Researcher: The target is a bacterial antibiotic biosynthesis monooxygenase: MSGEYVKKSYYAVIFTSTRNEEDEGYAEMAEEMEQLARQQEGFISMDTAQGPTNITVCYWTSLEAISAWKHQVRHRQAQKLGKSKWYRDYSVKVCRVEKDYSFRFEK

The starting design is an antibody Fv: VH: EVQLVQSGAEVKKPGSSVKVSCKASGGTSRFYEISWVRQAPGQGLEWMGGIVPVFDTANYAQKFQGRVTITADESTSTAYMELSSLRSEDTAVYYCARGDFDDDEDDESSYSWGQGTLVTVSS VL: NFMLTQPHSVSESPGKTVTISCTRSSGSIDNKIVYWYQQRPGSAPTTVIYRDDNRPSGVPDRFSGSIDSSSNSASLTISGLKTEDEADYYCQSLDVSVNTYVFGGGTKLTVL

This is the structural model for those sequences.
């Protein structure tokens, strides 16, 4: 059997931000957006690190899925609120994942 | 502001292949898709496939899977569509179209269309 | 996999408003990007609406796009109709399940 499996590329969207001092309503919208993103076709997983600088990494099966999520009606509303109310600054990076591996330590 | 210029009309025999080029000028983003769309005489628009050159990622409509190959050369800002095993029903105008991936909702990215390339398949 | 269904033709008088529908056969249109193209006879298509309701530079503001969740459709609305608006109009949307685009069948607009 000469068949090799073909490793499918997947993509990461890295969202890094800092917030204004007054950020009332942010946590609730962020949780709503997380739940909605998990329902989107092509969503794989999400990692979040919170602090003075927040980092969220969302993994997607395709660039098309990323584009659909970016333009989703509720998500666009949240993006506008973030820009007008919550974020001091932010950045977005779209990356292709070429290799991954993981392990779990005992305990 | 992006202009797309396609290669000239072609006449092909059944069973042969055709390769159409689409050269872009004026674009500033590396994150864009080039789509290939055809239109048979008197018919509507039909999406054939597309490529995202920066990632070298191509997708094809199921109807054309196995007969179409889409490639791009970022160094010359040119995309190519090759359709093989031509039949008379492949006679159509073939368009390229470019859409930039928007990283911000305020971006004025738009679809730009090439002028079209007539491919005629006849004996 | 889904289809986009458009009326074959629509007509209306100059100065009036026309709406061209684009109905998605399966799956919700709410999460989807819809584009609209105009094609005059003998010409390449041009984009009149991108990403639902945005107009490229040079497209009059009398062209607008919308999404109707209840009918699972997108619409192109042209107000203040002019004779130069006579053309074929196509909608397009992304099929995320297979990472491809789907065109509607097209609508011929006649301005009487």
């Amino acid at each position: 059997m000469s068949g090799e499996y073909v490793k499918k590329s997947y993509y990461a969207v890295i969202f890094t931000s800092t917030r204004n001092e007054e950020d009332e309503g942010y946590a609730e919208m962020a949780e709503e957006m997380e739940q909605l993103a998990r329902q989107q076709e092509g969503f794989i997983s999400m990692d979040t690190a919170q602090g003075p600088t927040n980092i969220t990494v969302c993994y997607w099966t395709s660039l098309e899925a990323i584009s659909a999520w970016k333009h989703q009606v509720r998500h666009r509303q949240a993006q506008k609120l973030g820009k007008s109310k919550w974020y001091r600054d932010y950045s977005v990076k779209v990356c292709r994942v070429e290799k991954d591996y993981s392990f779990r330590f005992e305990k | 502001e992006v202009q797309l210029v396609q290669s000239g009309a072609e006449v092909k025999k059944p069973g042969s292949s055709v390769k159409v080029s689409c050269k872009a000028s004026g674009g500033t983003s590396r994150f864009y898709e080039i789509s290939w769309v055809r239109q048979a005489p008197g018919q509507g628009l039909e999406w054939m496939g597309g490529i995202v050159p920066v990632f070298d990622t191509a997708n094809y409509a199921q109807k054309f899977q196995g007969r179409v190959t889409i490639t791009a050369d970022e160094s010359t800002s040119t995309a190519y569509m090759e359709l093989s095993s031509l039949r008379s029903e492949d006679t159509a105008v073939y368009y390229c179209a470019r859409g930039d991936f928007d990283d911000d909702e305020d971006d004025e990215s738009s679809y730009s269309w090439g002028q079209g390339t007539l491919v005629t398949v006849s004996s | 996999n889904f289809m986009l269904t458009q009326p074959h033709s629509v007509s209306e008088s100059p100065g009036k408003t026309v709406t061209i529908s684009c109905t998605r056969s399966s799956g919700s249109i709410d999460n989807k990007i819809v584009y609209w193209y105009q094609q005059r006879p003998g010409s390449a298509p041009t984009t009149v609406i991108y990403r639902d309701d945005n107009r490229p530079s040079g497209v009059p503001d009398r062209f607008s796009g919308s999404i109707d969740s209840s009918s699972n459709s997108a619409s192109l609305t042209i107000s203040g109709l002019k004779t130069e608006d006579e053309a074929d109009y196509y909608c397009q949307s992304l099929d995320v399940s297979v990472n491809t685009y789907v065109f509607g069948g097209g609508t011929k607009l006649t301005v009487l």

How does it sit?

Modeller: Every structure and outcome here reflects how a model predicts the interface, not an experimental finding. Numbering is sequential along each chain; H: and L: mark the binder's heavy and light chains, and target residues have no prefix.

H:V52 and H:F55 lie against L63, with H:F55 also reaching Y11 and R96 on the target's strands. The light chain follows the helix, placing L:L94 on E64, L:I33 on A68 and H71, and L:R51 on H71.

Researcher: The first step pairs H:E33S with L:N31K. H:E33 sits near the similarly charged E64, and L:N31 hydrogen-bonds to Q72. What happens?

Modeller: The pair ranks lower and is dropped. The variant has no reliable pose, so it is only a guess that losing the Q72 bond outweighs any relief from repulsion.

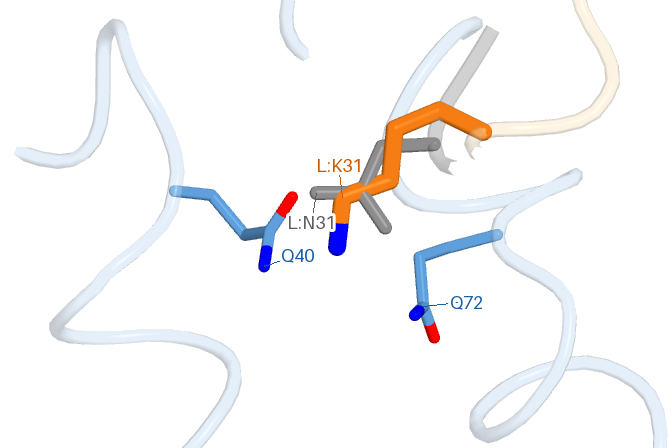
L:N31K near Q40 and Q72, overlaid on the earlier pose, with the old side chain gray, the new one orange and target residues blue. Dashes in these pictures mark polar contacts in a single prediction; the description keeps to bonds found in a majority of the models.

Researcher: What about H:D103S, L:I33V and L:N54F? L:I33 rests on A68 and H71, while H:D103 grazes K70 and L:N54 grazes R76.

Modeller: The calculation disfavors them, again without a dependable pose. Valine may cover the helix less well, but its effect cannot be separated from the others.

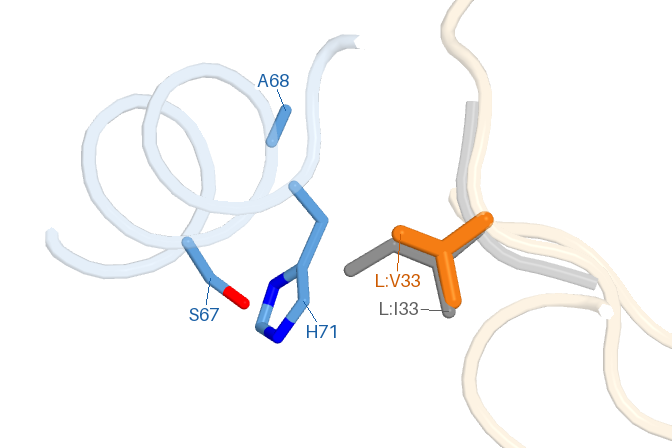
L:I33V overlaid on the earlier pose, beside S67, A68 and H71.

Researcher: And H:D104L with L:V96Y? H:D104 has no consistent contact, and L:V96 lies against E41 and A65.

Modeller: They are predicted to impair binding, so the starting design stays. The pose is uncertain, though tyrosine may be too bulky for the valine's space.

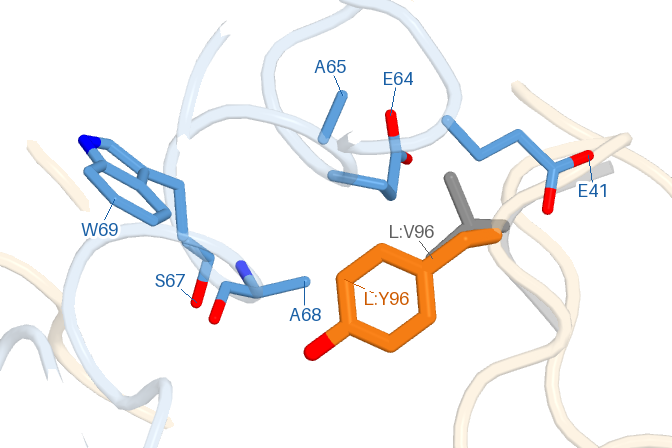
L:V96Y overlaid on the earlier pose, among E41, E64, A65, S67, A68 and W69.

Researcher: Next come L:K32G and L:I33L in CDR-L1. The lysine has no stable partner, and the isoleucine covers A68 and H71.

Modeller: This ranks higher and becomes the current lead. Leucine keeps both contacts and adds S67, while H:F55 gains V94. Leucine's shape may suit the helix better, or glycine, itself without a stable contact, may let the loop adjust.

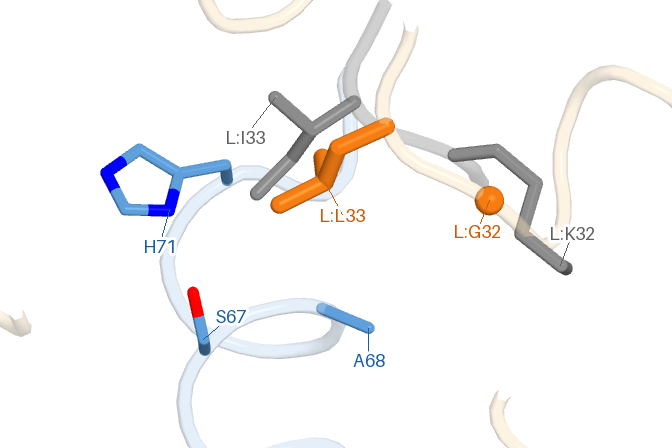
L:I33L and L:K32G with S67, A68 and H71.

Researcher: How do L:S28R and L:N99E fare? L:S28 makes no lasting contact; L:N99 hydrogen-bonds to S62 and touches E64.

Modeller: They are predicted to be harmful and are not kept. The glutamate forms a salt bridge with K8 and touches S62, but lies near E64, where repulsion may offset the gain. The arginine finds no partner, and H:D104 loses a hydrogen bond to Y90.

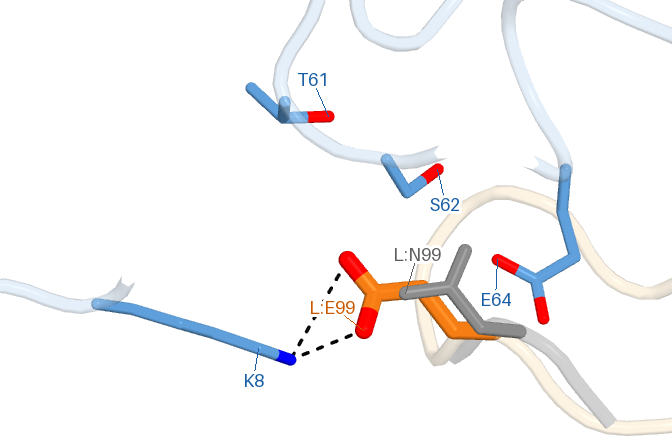
L:N99E with K8, T61, S62 and E64.

Researcher: Then H:E33S, H:V52I and L:L94F? H:E33 is still near E64, H:V52 touches L63, and L:L94 touches E64.

Modeller: The calculation favors this set, making it the current lead. Serine removes a negative charge beside E64, isoleucine stays on L63, and phenylalanine spans S62 and E64. Less repulsion and fuller packing plausibly help, though no substitution is isolated. Elsewhere, H:F31 reaches V94 in place of H:F55, and hydrogen bonds link H:D102 to H71 and L:N31 to E41. H:N59 lets go of E64, and H:F101 of S67.

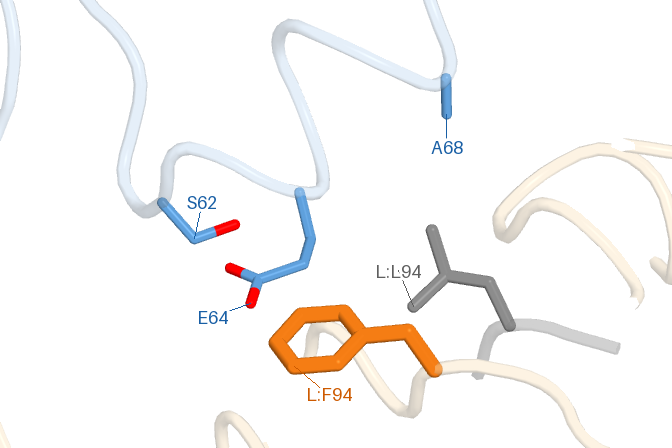
L:L94F with S62, E64 and A68.

Researcher: What of H:F31L with L:N99E? H:F31 lies on L63 and V94, and L:N99 now only skims K8, T61 and S62.

Modeller: Together they are predicted to improve binding, and both enter the current lead. Leucine keeps the same hydrophobic partners, and glutamate bridges to K8 and touches S62, although H:D103 loses a backbone hydrogen bond to K70. This time the glutamate shows no close approach to E64, which may let the salt bridge pay off. The leucine could also be responsible.

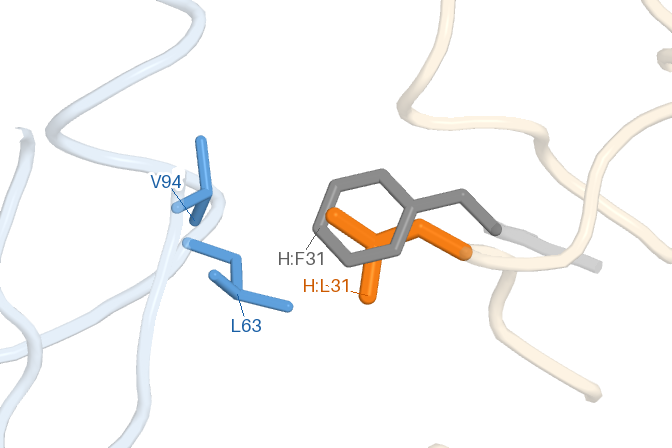
H:F31L with L63 and V94.

Researcher: Consider H:F55Y, H:D103F and H:D104T. H:F55 contacts Y11, L63 and R96, with a backbone hydrogen bond to R96. Both aspartates brush K70, and H:D103 also brushes H71.

Modeller: The rank is essentially unchanged, so the current lead stands. H:F103 settles against L63, I66, S67 and V94, while threonine still just brushes K70. However, H:Y55 lacks the L63 contact and the R96 bond, and H:L31 loses V94. Gains and losses may cancel.

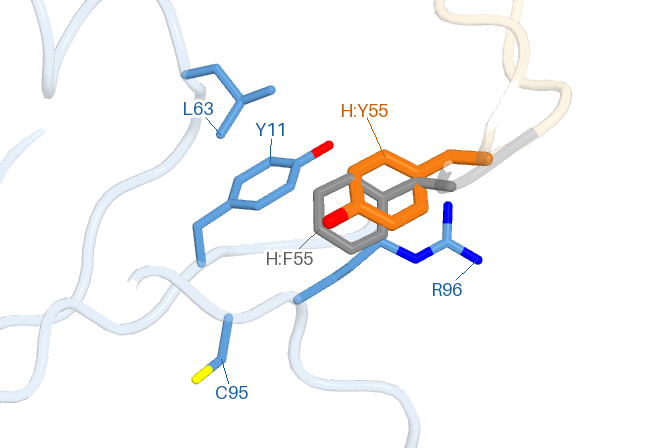
H:F55Y with Y11, L63, C95 and R96.

Researcher: And L:F94R with L:E99T? The ring covers S62 and E64, while the glutamate pairs with K8 and touches S62.

Modeller: That step ranks far lower. Arginine touches E64 without forming a salt bridge, and threonine only grazes S62 and E64. Losing the ring's packing and the K8 pairing probably outweighs gains elsewhere, which include a salt bridge from H:E105 to K83.

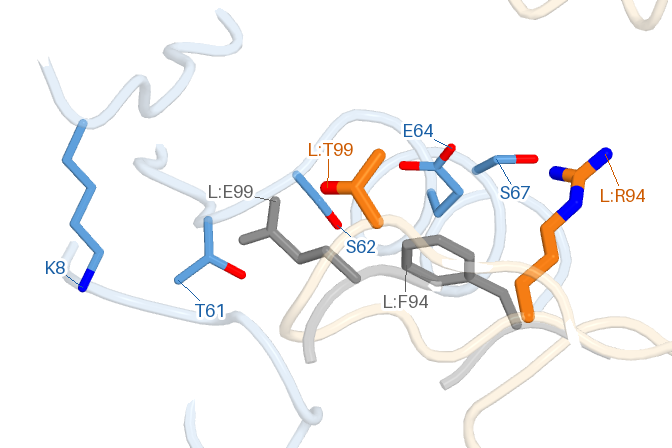
L:E99T and L:F94R with K8, T61, S62, E64 and S67.

Researcher: H:T57 hydrogen-bonds to R96, and L:Y101 both hydrogen-bonds to E64 and rests against it. What do H:T57M and L:Y101H do?

Modeller: They are predicted to impair binding. Methionine lies against Y11 instead, and the shorter histidine scarcely reaches E64. The lost hydrogen bonds are the likely cost, despite a new salt bridge between L:R24 and E41.

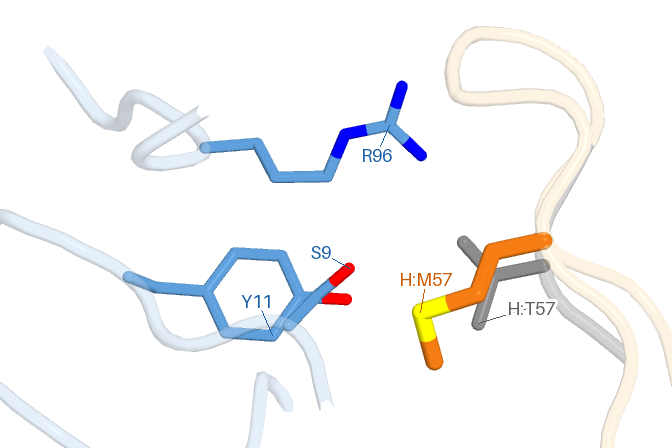
H:T57M with S9, Y11 and R96.

Researcher: How about H:V54I, H:S110A and L:E99D? Of the old residues, only L:E99 consistently engages the target, at K8 and S62.

Modeller: These are predicted to be harmless but bring no gain, and are not kept. Neither heavy-chain position finds a partner, and aspartate merely skims T61 and S62. The K8 bridge disappears without an evident penalty, which the contacts do not explain, so it cannot be called essential.

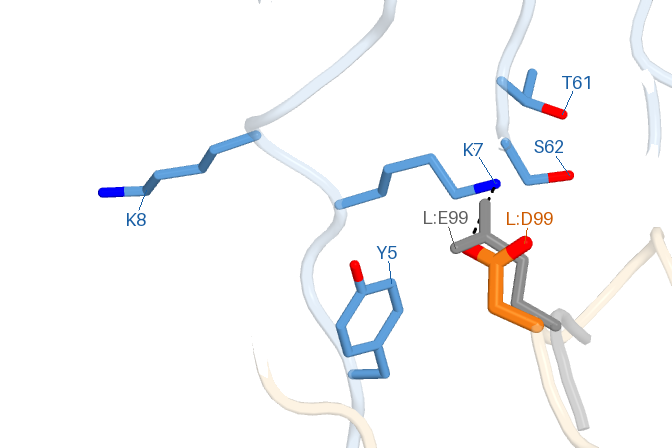
L:E99D with Y5, K7, K8, T61 and S62.

Researcher: Next are H:F101W, H:D103S and L:S97K. H:F101 sits on L63 and E64, H:D103 brushes K70 and H71, and L:S97 brushes E41.

Modeller: The calculation disfavors the combination. Tryptophan adds S67, serine grazes K70, and lysine leans on E41, but L:R51 loses its hydrogen bond to H71. Perhaps the larger ring shifts the fit along the helix.

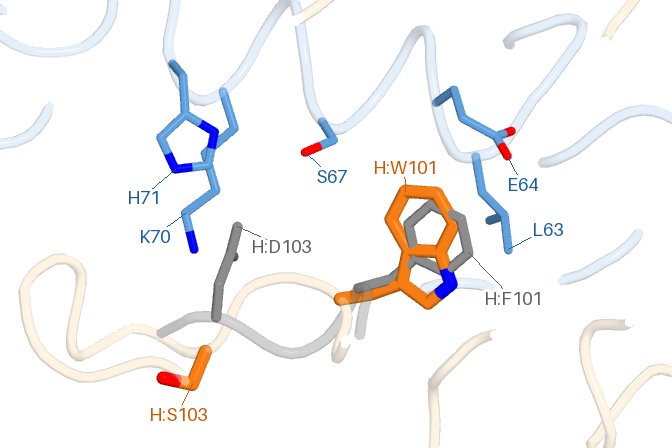
H:F101W and H:D103S with L63, E64, S67, K70 and H71.

Researcher: What about L:N31F and L:L33F? The asparagine hydrogen-bonds to E41, and the leucine covers S67, A68 and H71.

Modeller: They are predicted to be very harmful. L:F31 touches Q40 and E41, but its ring cannot supply the hydrogen bond. L:F33 keeps the leucine's partners. A lost polar bond and crowding at the helix could both contribute.

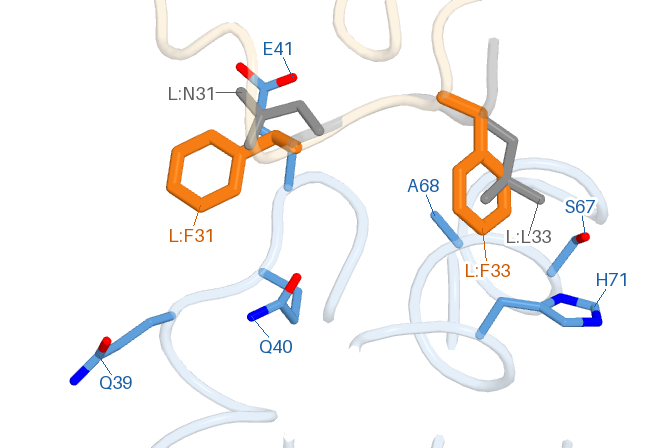
L:L33F and L:N31F with Q39, Q40, E41, S67, A68 and H71.

Researcher: Suppose L:L33F comes with L:E99N instead, replacing that same leucine on the helix and the glutamate at K8 and S62?

Modeller: This ranks far below the current lead. Phenylalanine misses S67, and L:R51 loses its bond to H71. Asparagine trades the K8 bridge for a hydrogen bond to the T61 backbone. Both steps containing L:L33F fare badly, suggesting that the ring fits poorly, though neither tests it alone.

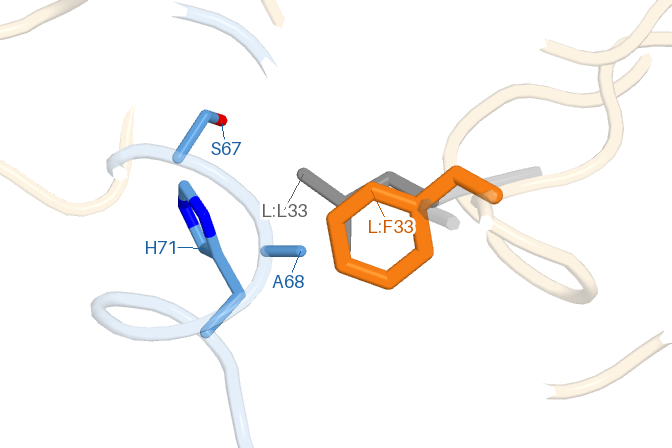
L:L33F with S67, A68 and H71.

Researcher: And H:L31F, L:G32I and L:E99N? H:L31 contacts L63 and V94, L:G32 grazes A68, and L:E99 pairs with K8.

Modeller: The set is disfavored by the calculation. Phenylalanine makes no stable contact, isoleucine only brushes E41, and asparagine only brushes S62. Giving up both the hydrophobic contact and the salt bridge probably hurts, and replacing glycine may constrain the loop.

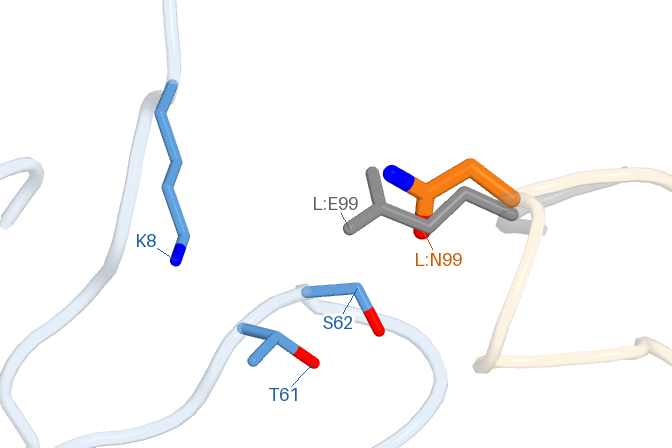
L:E99N with K8, T61 and S62.

Researcher: What follows from H:D103N and L:S97K? The aspartate lightly touches K70 and H71, and the serine lightly touches E41.

Modeller: The variant ranks about level with the current lead, which stays. H:N103 makes a backbone hydrogen bond to K70, and lysine rests on E41. Salt bridges also join H:E105 to K83 and L:D53 to R76. Such pairs may add little if they are exposed to water.

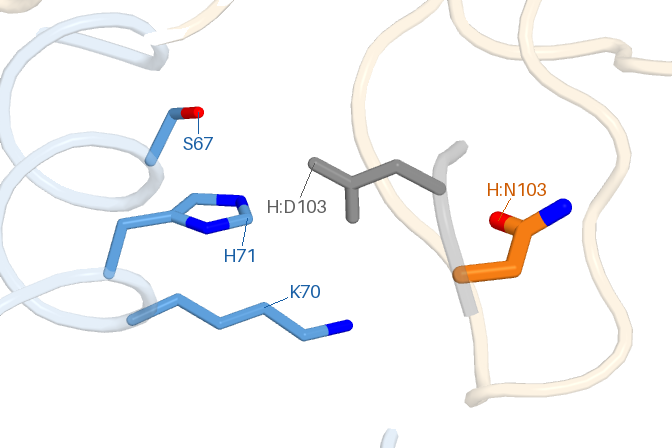
H:D103N with S67, K70 and H71.

Researcher: Which design is best overall?

Modeller: It carries H:F31L, H:E33S, H:V52I, L:K32G, L:I33L, L:L94F and L:N99E. It ranks far higher than the start, with moderate confidence in its predicted interface. Its sequence is: VH: EVQLVQSGAEVKKPGSSVKVSCKASGGTSRLYSISWVRQAPGQGLEWMGGIIPVFDTANYAQKFQGRVTITADESTSTAYMELSSLRSEDTAVYYCARGDFDDDEDDESSYSWGQGTLVTVSS VL: NFMLTQPHSVSESPGKTVTISCTRSSGSIDNGLVYWYQQRPGSAPTTVIYRDDNRPSGVPDRFSGSIDSSSNSASLTISGLKTEDEADYYCQSFDVSVETYVFGGGTKLTVL

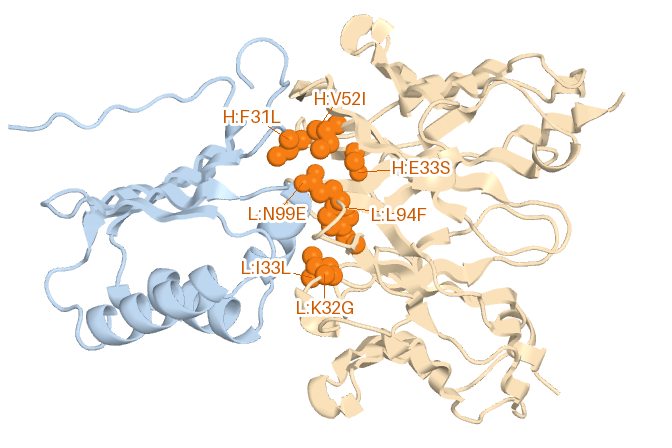
The whole final complex, with the target pale blue, the binder pale orange and side chains that differ from the start as orange spheres.

Researcher: So what does this target want from a binder?

Modeller: The predictions favor hydrophobic cover around L63, with aliphatic H:L31 and H:I52 beside aromatic H:F55 and H:F101. Along the helix, they favor a medium-sized L:L33 over S67, A68 and H71, and an aromatic L:F94 over S62 and E64. Polar side chains supply hydrogen bonds: H:T57 to R96, L:N31 to E41, L:R51 to H71 and L:Y101 to E64. L:E99 reaches K8, although a variant with aspartate ranks similarly.

Because the substitutions came in groups, these preferences are inferences. The predictions argue against aromatic bulk in place of L:L33 or L:V96, acidic groups crowding E64, and trading those hydrogen bonds for nonpolar contact. Extra contacts at the edges do not reliably raise the rank.